A phenylalanine on one of the target's strands lay where two parts of the starting binder met, touched by both a helix and a strand. The target was a protein-tyrosine-phosphatase from Percomorphaceae, possibly a single domain of it, and the binder was a 66-residue miniprotein. Every structure and every effect on binding described here was predicted by computer rather than measured.

Target sequence: MISPPPPPPPPPQTLNSVTPHLDVEECSISLMPRNREKNRSMDVLPPDRSLAFLVTAEGEGSNYINAALADSFLRPAAFVVTPHPLPGTTTDFWRLLYDYGCTSVVMLNQLNQSNSAWPCLQYWPEPGLQQFGPMTVELLTRTADDDVIIRLFRVQNITRVREEHIMKIKYRFN

Starting binder: MSVVSFVDLALARLAWVFDRYDDSDDDDAYERALRRAIRPLRRRMREEFGDDAGPVLFVFPRRRRR

Folding the sequences together gives this model.
């Protein structure tokens, strides 16, 4: 049996709680001057009430990332929705995954470096291992079929070595 | 359709899969279901926006089971 059919879209109030919206008055944190460079575009901003804040460690100056918490049908704050990372926010993206205990990332877009005002650059290590600030990220496996690539990563935070900071993350890419 | 509307559609489809397998031990079934949901969403995104839309990632916490 193939998977069940998709559910209908959620009601409008759920839409406000699960998606970024364009009401600039409700996005005041995203629009602060110090956070401006951390937004890929002004068209996709999280409302203040849905922001997914980074955990600020000693010596870290900013807890902002353009990312919103969203509910599933069964669980509040089950998802994080965030634009494709910029070169300047890639470290923050890996911090986000670690801070929220995230184990899966679904990426529907393709990488795009050429001729685009909004390049979507590779934000993961391939091959091997890369350090992103305090985050160590290592590609463990890569499995591909016709349309979908699944990558498994180990993610560690070197400033919190005494805790179980190792996470396995699966990506899906086309 | 708008980017926001597509994100809502995609989130609803992905949330359905996530919730159905939230307490499941069968990771292979979960991944197959997720793959089946992703393909039409990716196709729809290309049809509606091409490559120039502001792409959005959907990031999930650890499933409750295990």
């Amino acid at each position: 049996m193939i998977s069940p059919p998709p559910p209908p879209p959620p009601p409008p109030q759920t839409l406000n709680s699960v998606t970024p919206h364009l009401d600039v008055e409700e996005c005041s944190i995203s629009l602060m001057p110090r956070n401006r460079e951390k937004n890929r575009s002004m068209d996709v901003l999280p409302p203040d009430r849905s922001l997914a804040f980074l955990v600020t460690a000693e010596g870290e100056g900013s807890n902002y990332i353009n990312a919103a918490l969203a509910d599933s049908f069964l669980r509040p704050a089950a998802f994080v929705v965030t634009p494709h990372p910029l070169p300047g926010t890639t470290t923050d993206f890996w911090r986000l995954l670690y801070d929220y205990g995230c184990t899966s990332v679904v990426m529907l877009n393709q990488l795009n470096q050429s001729n685009s005002a909004w390049p979507c650059l590779q934000y993961w290590p391939e091959p091997g291992l890369q350090q992103f600030g305090p985050m160590t990220v290592e590609l463990l496996t890569r499995t591909a079929d016709d349309d979908v690539i699944i990558r498994l990563f180990r993610v560690q935070n070197i400033t919190r070595v005494r805790e179980e900071h190792i996470m396995k993350i699966k990506y899906r890419f086309n | 359709m708008s980017v926001v509307s597509f994100v809502d559609l995609a989130l609803a489809r992905l949330a359905w899969v996530f919730d159905r397998y939230d307490d499941s031990d069968d990771d292979d079934a979960y991944e197959r279901a997720l793959r089946r949901a992703i393909r039409p969403l990716r196709r729809r995104m290309r049809e509606e926006f091409g490559d120039d839309a502001g792409p959005v990632l959907f990031v999930f916490p650890r499933r409750r089971r295990r």

That phenylalanine was the target's Phe79. The binder's strand paired through its backbone with the target segments around Val80 and Ser104, while its two helices covered the adjoining surface. Each mutant was built on the best design so far, called the parent, and compared with it.

## Mutant 1: A15E

Under A15E, predicted affinity for the target went down. Ala15, on the binder's first helix, had rested against the target's Ser72, Phe73 and Phe79. Glutamate hydrogen-bonded to Ser72, touched Leu74 and formed a salt bridge with Arg75, but left both aromatic rings. The binder shifted, and its Asp8 lost hold of the target's Thr19. A charged group probably suited this largely nonpolar spot poorly, even with a partner nearby.

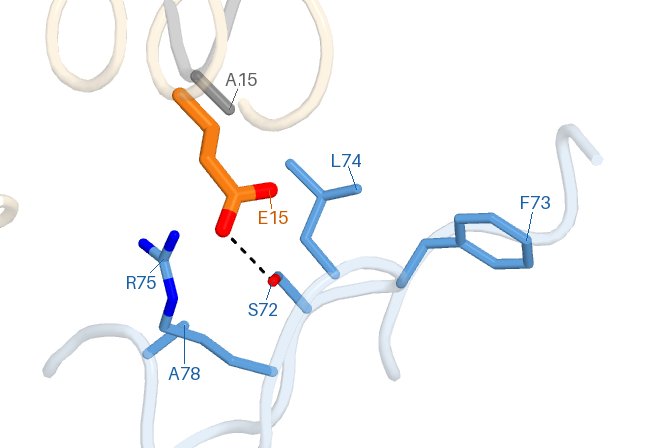
A15E near the target's Ser72, Phe73, Leu74 and Arg75, with the old binder laid onto the new pose, the old side chain gray, the new one orange and target residues blue. The close-ups each come from a single predicted structure, whose polar contacts are dashed; a bond that most other predictions lack is treated as absent in the text.

## Mutant 2: L57P

As a result of L57P, modelled affinity toward the target was reduced. Leu57, on the binder's strand, had made a backbone hydrogen bond with the target's Thr82 and nestled among His84, Pro85, Phe93, Val105, Met107 and Tyr123. Proline, which has no backbone NH to donate, lay instead against Val44, Val81, Thr82 and Pro83. The pose moved and the binder's Phe58 took over the bond to Thr82, suggesting that the strand had slipped out of register.

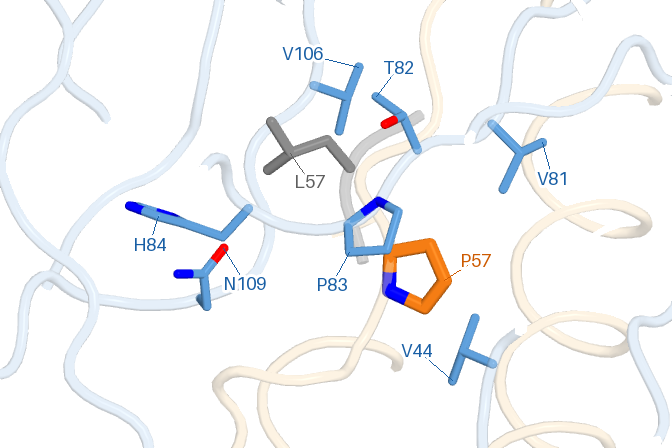
L57P with the target's Val44, Val81, Thr82, Pro83 and His84.

## Mutant 3: L57A

The predicted interaction between the target and the L57A variant suffered. Of the leucine's target partners, alanine kept only His84. The backbone bond to Thr82 disappeared, as did that between the binder's Pro55 and the target's His84. Taken with the proline result, this suggested that a sizeable hydrophobic side chain here anchored the strand.

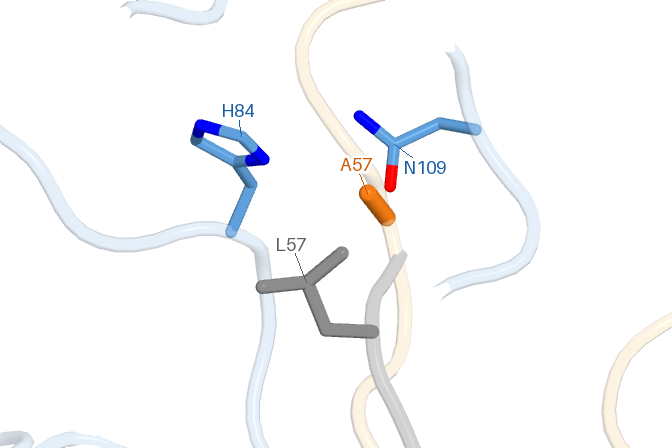
L57A with the target's His84 and Asn109, the old binder laid onto the new pose.

## Mutant 4: E31K

The computed outcome of E31K for engagement of the target was a loss. Glu31, on the binder's second helix, had formed a salt bridge with the target's Lys170. Lysine merely leaned on Ile150. Giving up the ion pair and bringing a positive charge toward a basic patch was the likely cost. The starting design remained the parent.

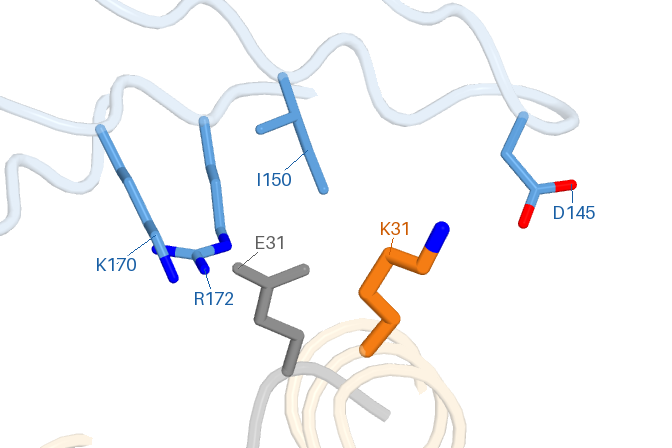
E31K among the target's Asp145, Ile150, Lys170 and Arg172.

## Mutant 5: F60L

Under F60L, affinity for the target was predicted to go up. Phe60, on the binder's strand, had touched the target's Phe79, Ser104 and Val106. Leucine retained the Phe79 contact and the backbone bonds to Thr103 and Ser104. The binder's Pro61 now reached Phe79 and its Arg42 bonded to the target's Asn174, although its Arg62 lost a backbone bond to Gly101. The smaller side chain may have let the strand settle more comfortably. This mutant became the parent.

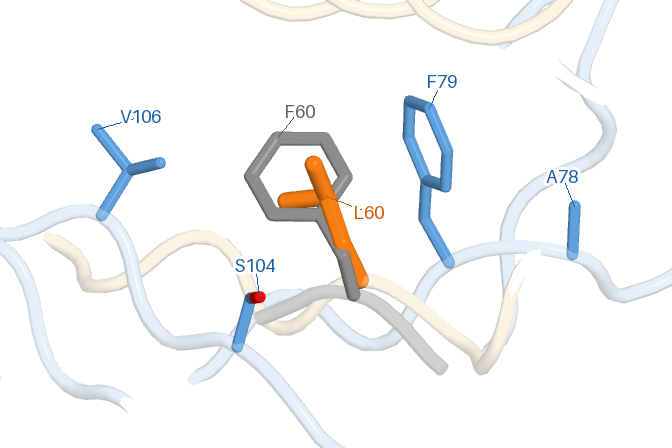
F60L beside the target's Ala78, Phe79, Ser104 and Val106.

## Mutant 6: R42L+V59Y

As a result of R42L+V59Y, much of the predicted affinity was lost. Arg42, on the binder's second helix, had hydrogen-bonded to the target's Asn174 and Leu108 backbone; leucine could only rest against Leu108 and Arg172. On the binder's strand, Val59 had faced the target's Val80, Leu97 and Cys102. Tyrosine kept the backbone bond to Val80, but its ring lay among Thr82, Phe93, Leu97 and Val105. Either the missing hydrogen bonds or a bulky, polar-tipped ring in a hydrophobic pocket could have been responsible.

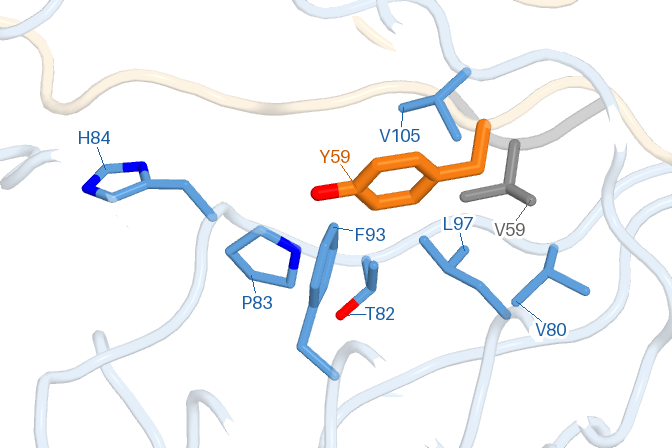
V59Y with the target's Val80, Thr82, Phe93, Leu97 and Val105.

## Mutant 7: G54E+R62E

The modelled interaction between the target and the G54E+R62E variant benefited. Gly54, in the loop before the binder's strand, had had no stable partner. Glutamate there lay against the target's Arg40, Val44, Pro83 and Trp118 and hydrogen-bonded to Ser41. Beyond the strand's other end, Glu62 kept the arginine's contact with the target's Thr103 and added a backbone-mediated bond to Arg75. Both acids sat near target arginines, which may have helped, but neither was tested alone. Both were carried forward.

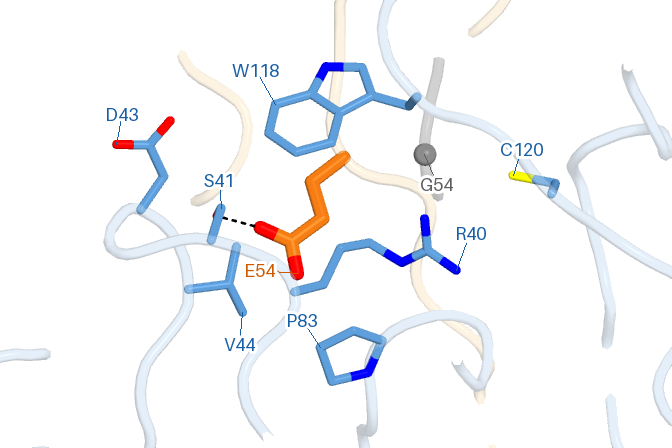
G54E with the target's Arg40, Ser41, Val44, Pro83 and Trp118.

## Mutant 8: D8R+I38L

The predicted outcome of D8R+I38L for engagement of the target was essentially no change. On the binder's first helix, Asp8 had hydrogen-bonded to the target's Thr19, whereas arginine found no lasting contact. On the second, Leu38 kept the isoleucine's contact with the target's Val106 but not those with Leu108 and Arg172. These contacts were apparently dispensable, unless the mutations offset each other. Neither was kept.

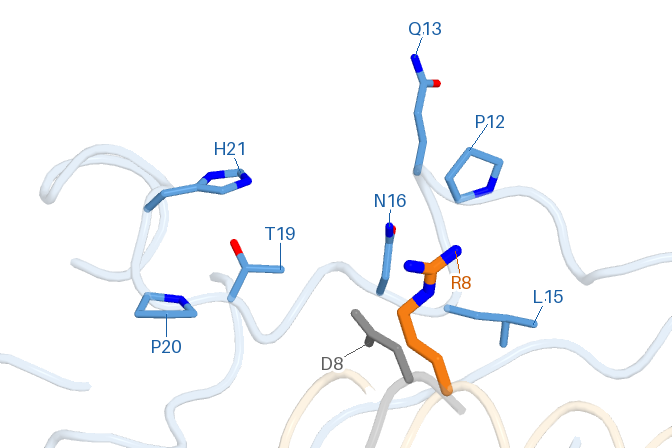
D8R near the target's Leu15, Thr19, Pro20 and His21.

## Mutant 9: A15I

Under A15I, computed affinity held steady. Isoleucine on the binder's first helix still touched the target's Ser72 and Phe79, though no longer Phe73, and the binder's Asp19 lost its bond to the Leu74 backbone. The site evidently tolerated some nonpolar bulk, so glutamate's earlier trouble was more probably charge than size. The parent kept alanine.

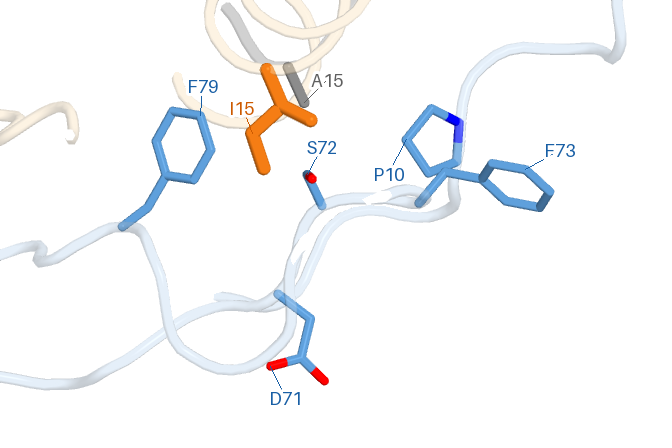
A15I beside the target's Ser72, Phe73 and Phe79.

## Mutant 10: A29F

As a result of A29F, predicted affinity was neither gained nor lost. Ala29, on the binder's second helix, had made no consistent contact. Phenylalanine reached Pro4 in the target's proline-rich N-terminal stretch, but a contact so peripheral probably offered little. It was not retained.

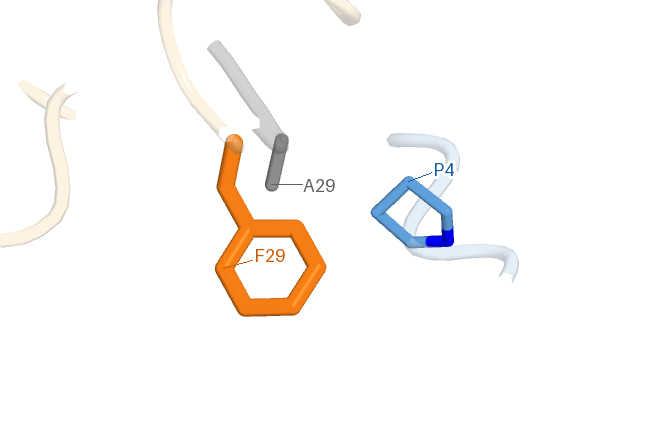
A29F with the target's Pro4.

## Mutant 11: R20E

The modelled interaction between the target and the R20E variant was unaffected. Neither the parent's arginine nor the glutamate, both on the binder's first helix, held on to the target. Charge reversal seemed to matter little where there was no partner, and the parent stood.

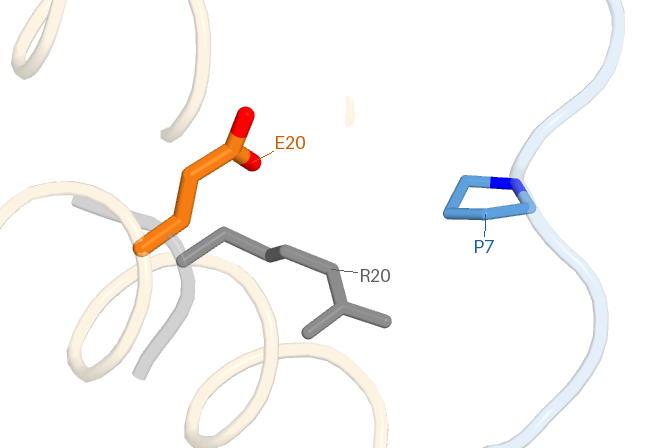
R20E near the target's Pro7.

## Mutant 12: L11I+A12Y

The computed outcome of L11I+A12Y was no appreciable change in engagement. On the binder's first helix, Ile11 met the same target residues as leucine had: Ala70, Phe79 and Val81. Tyr12 traded alanine's contact with the target's Leu15 for Pro10 and Phe73, while the binder's Trp16 let go of Pro10. The pair seemed to redistribute packing more than add to it, and was not kept.

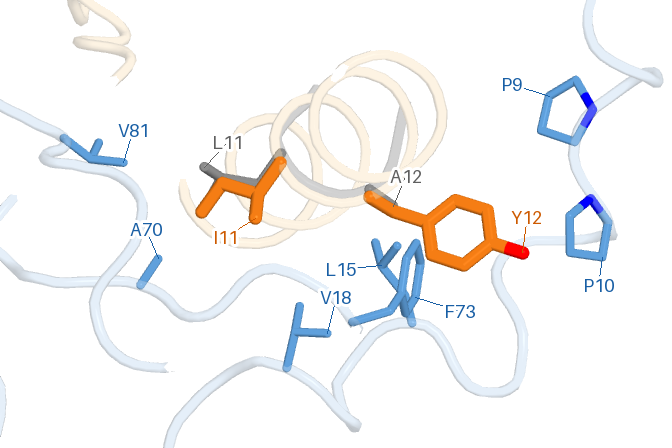
L11I+A12Y with the target's Pro10, Leu15, Ala70, Phe73 and Val81.

## Mutant 13: R39Q

Under R39Q, expected affinity stayed about level. Arg39, on the binder's second helix, had formed a salt bridge with the target's Asp147, and glutamine hydrogen-bonded to the same residue. A neutral polar partner appeared to be enough for this acid. The parent retained arginine.

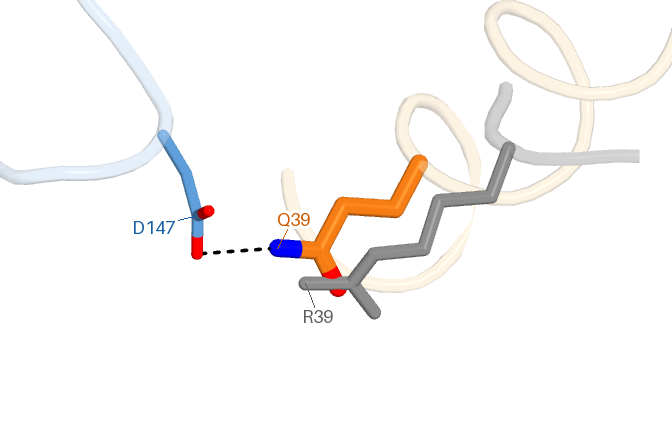
R39Q with the target's Asp147.

## Mutant 14: D26N+P61D

As a result of D26N+P61D, predicted affinity fell sharply. The binder's loop residue 26 stayed clear of the target in either form. Pro61, ending the binder's strand, had lain against the target's Ala78 and Phe79; aspartate exchanged that packing for a backbone bond with Ala78. The binder's Phe18 also lost the target's Arg75, and its Glu54 lost Arg40 and Pro83. Replacing a rigid, nonpolar ring with a charge was the likelier cause, though the mutations were not separated.

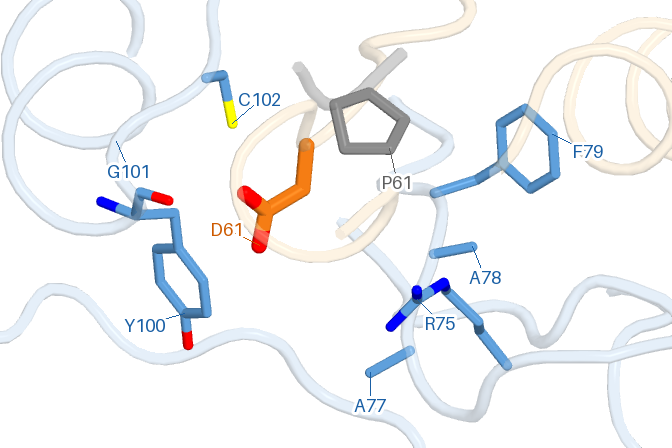
P61D near the target's Arg75, Ala78 and Phe79.

## Mutant 15: V59L

The interaction between the target and the V59L variant was predicted to benefit. Leucine on the binder's strand preserved valine's backbone bond to the target's Val80 and its contacts with Val80, Leu97 and Cys102, and extended to Phe93, Leu96 and Val105. The binder's Pro61 gained a backbone bond to the target's Thr103. Valine had probably underfilled the pocket. Tyrosine had also reached Phe93 and Val105, but leucine did so without abandoning the original contacts or introducing a hydroxyl. This mutant became the parent.

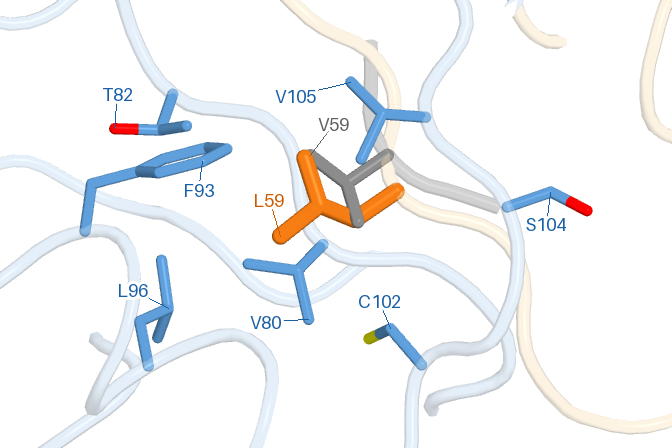
V59L among the target's Val80, Phe93, Leu96, Cys102 and Val105.

## Mutant 16: L14I

The modelled outcome of L14I for engagement of the target was no real change. Leu14, on the binder's first helix, had rested on the target's Val106, while isoleucine only grazed Val106 and Phe79. The binder's Phe58 gained contact with Val106, perhaps compensating. The parent was unchanged.

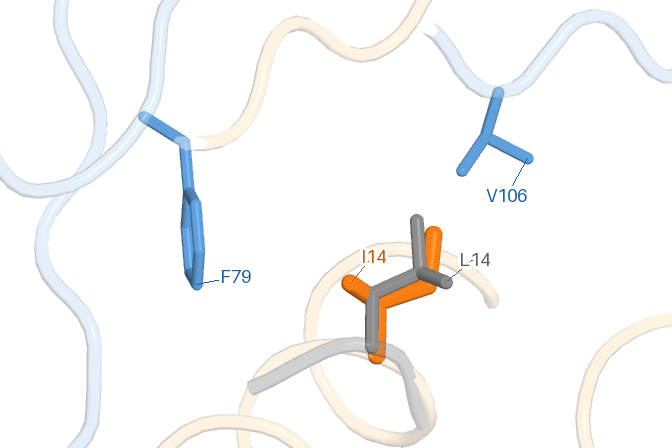
L14I with the target's Phe79 and Val106.

## Mutant 17: V7I

Under V7I, predicted affinity held steady. Val7, on the binder's first helix, had just brushed the target's Pro20 and Val81, and isoleucine brushed only Val81. The extra carbon apparently found nothing to fill, and the mutation was not kept.

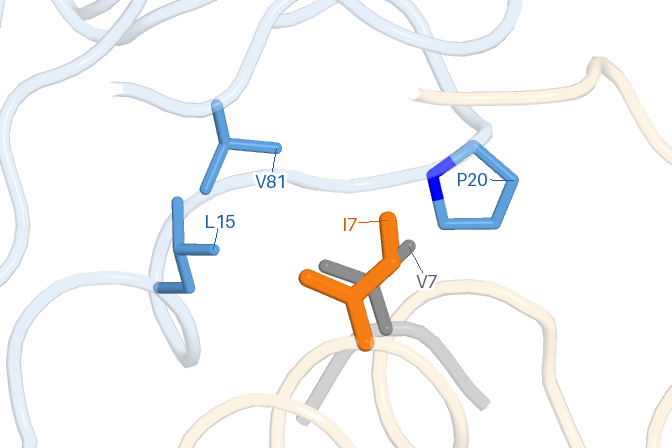
V7I near the target's Leu15, Pro20 and Val81.

## The best design

The best design was mutant 15, carrying G54E+V59L+F60L+R62E. It was predicted to bind far better than the start, with a confidently modelled interface.

Final binder: MSVVSFVDLALARLAWVFDRYDDSDDDDAYERALRRAIRPLRRRMREEFGDDAEPVLFLLPERRRR

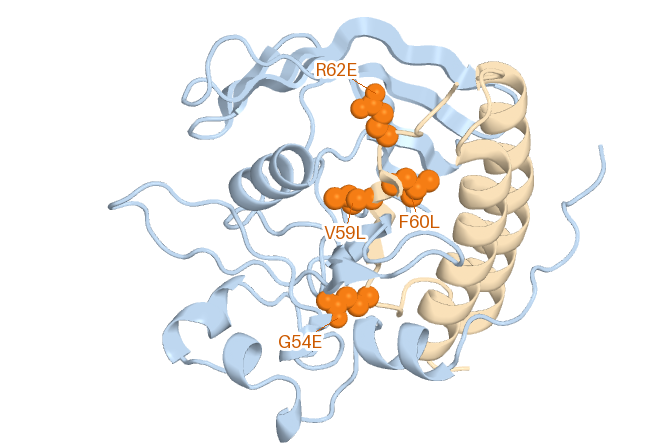
The whole final complex, with the target pale blue, the binder pale orange and side chains that differ from the start as orange spheres.

## What the target wanted

The predictions favored a binder strand paired with the target's backbone and anchored by aliphatic side chains: leucine at 57 near the target's Met107 and Tyr123, leucine at 59 among Phe93, Leu96 and Leu97, and leucine rather than phenylalanine at 60 against Phe79. Glutamates at 54 and 62, flanking the strand, were favored as a pair. On the binder's helices, the models preferred a nonpolar residue at 15 and an acid at 31, facing the target's Lys170, while either arginine or glutamine served at 39.

They disfavored proline or alanine at binder position 57, glutamate at 15 and lysine at 31. The largest predicted losses came with R42L+V59Y and D26N+P61D, so keeping Arg42 and Pro61 and avoiding tyrosine at 59 was the cautious reading. Swaps between similar hydrophobic residues on the helices, and changes at the rim of the interface, brought no predicted gain.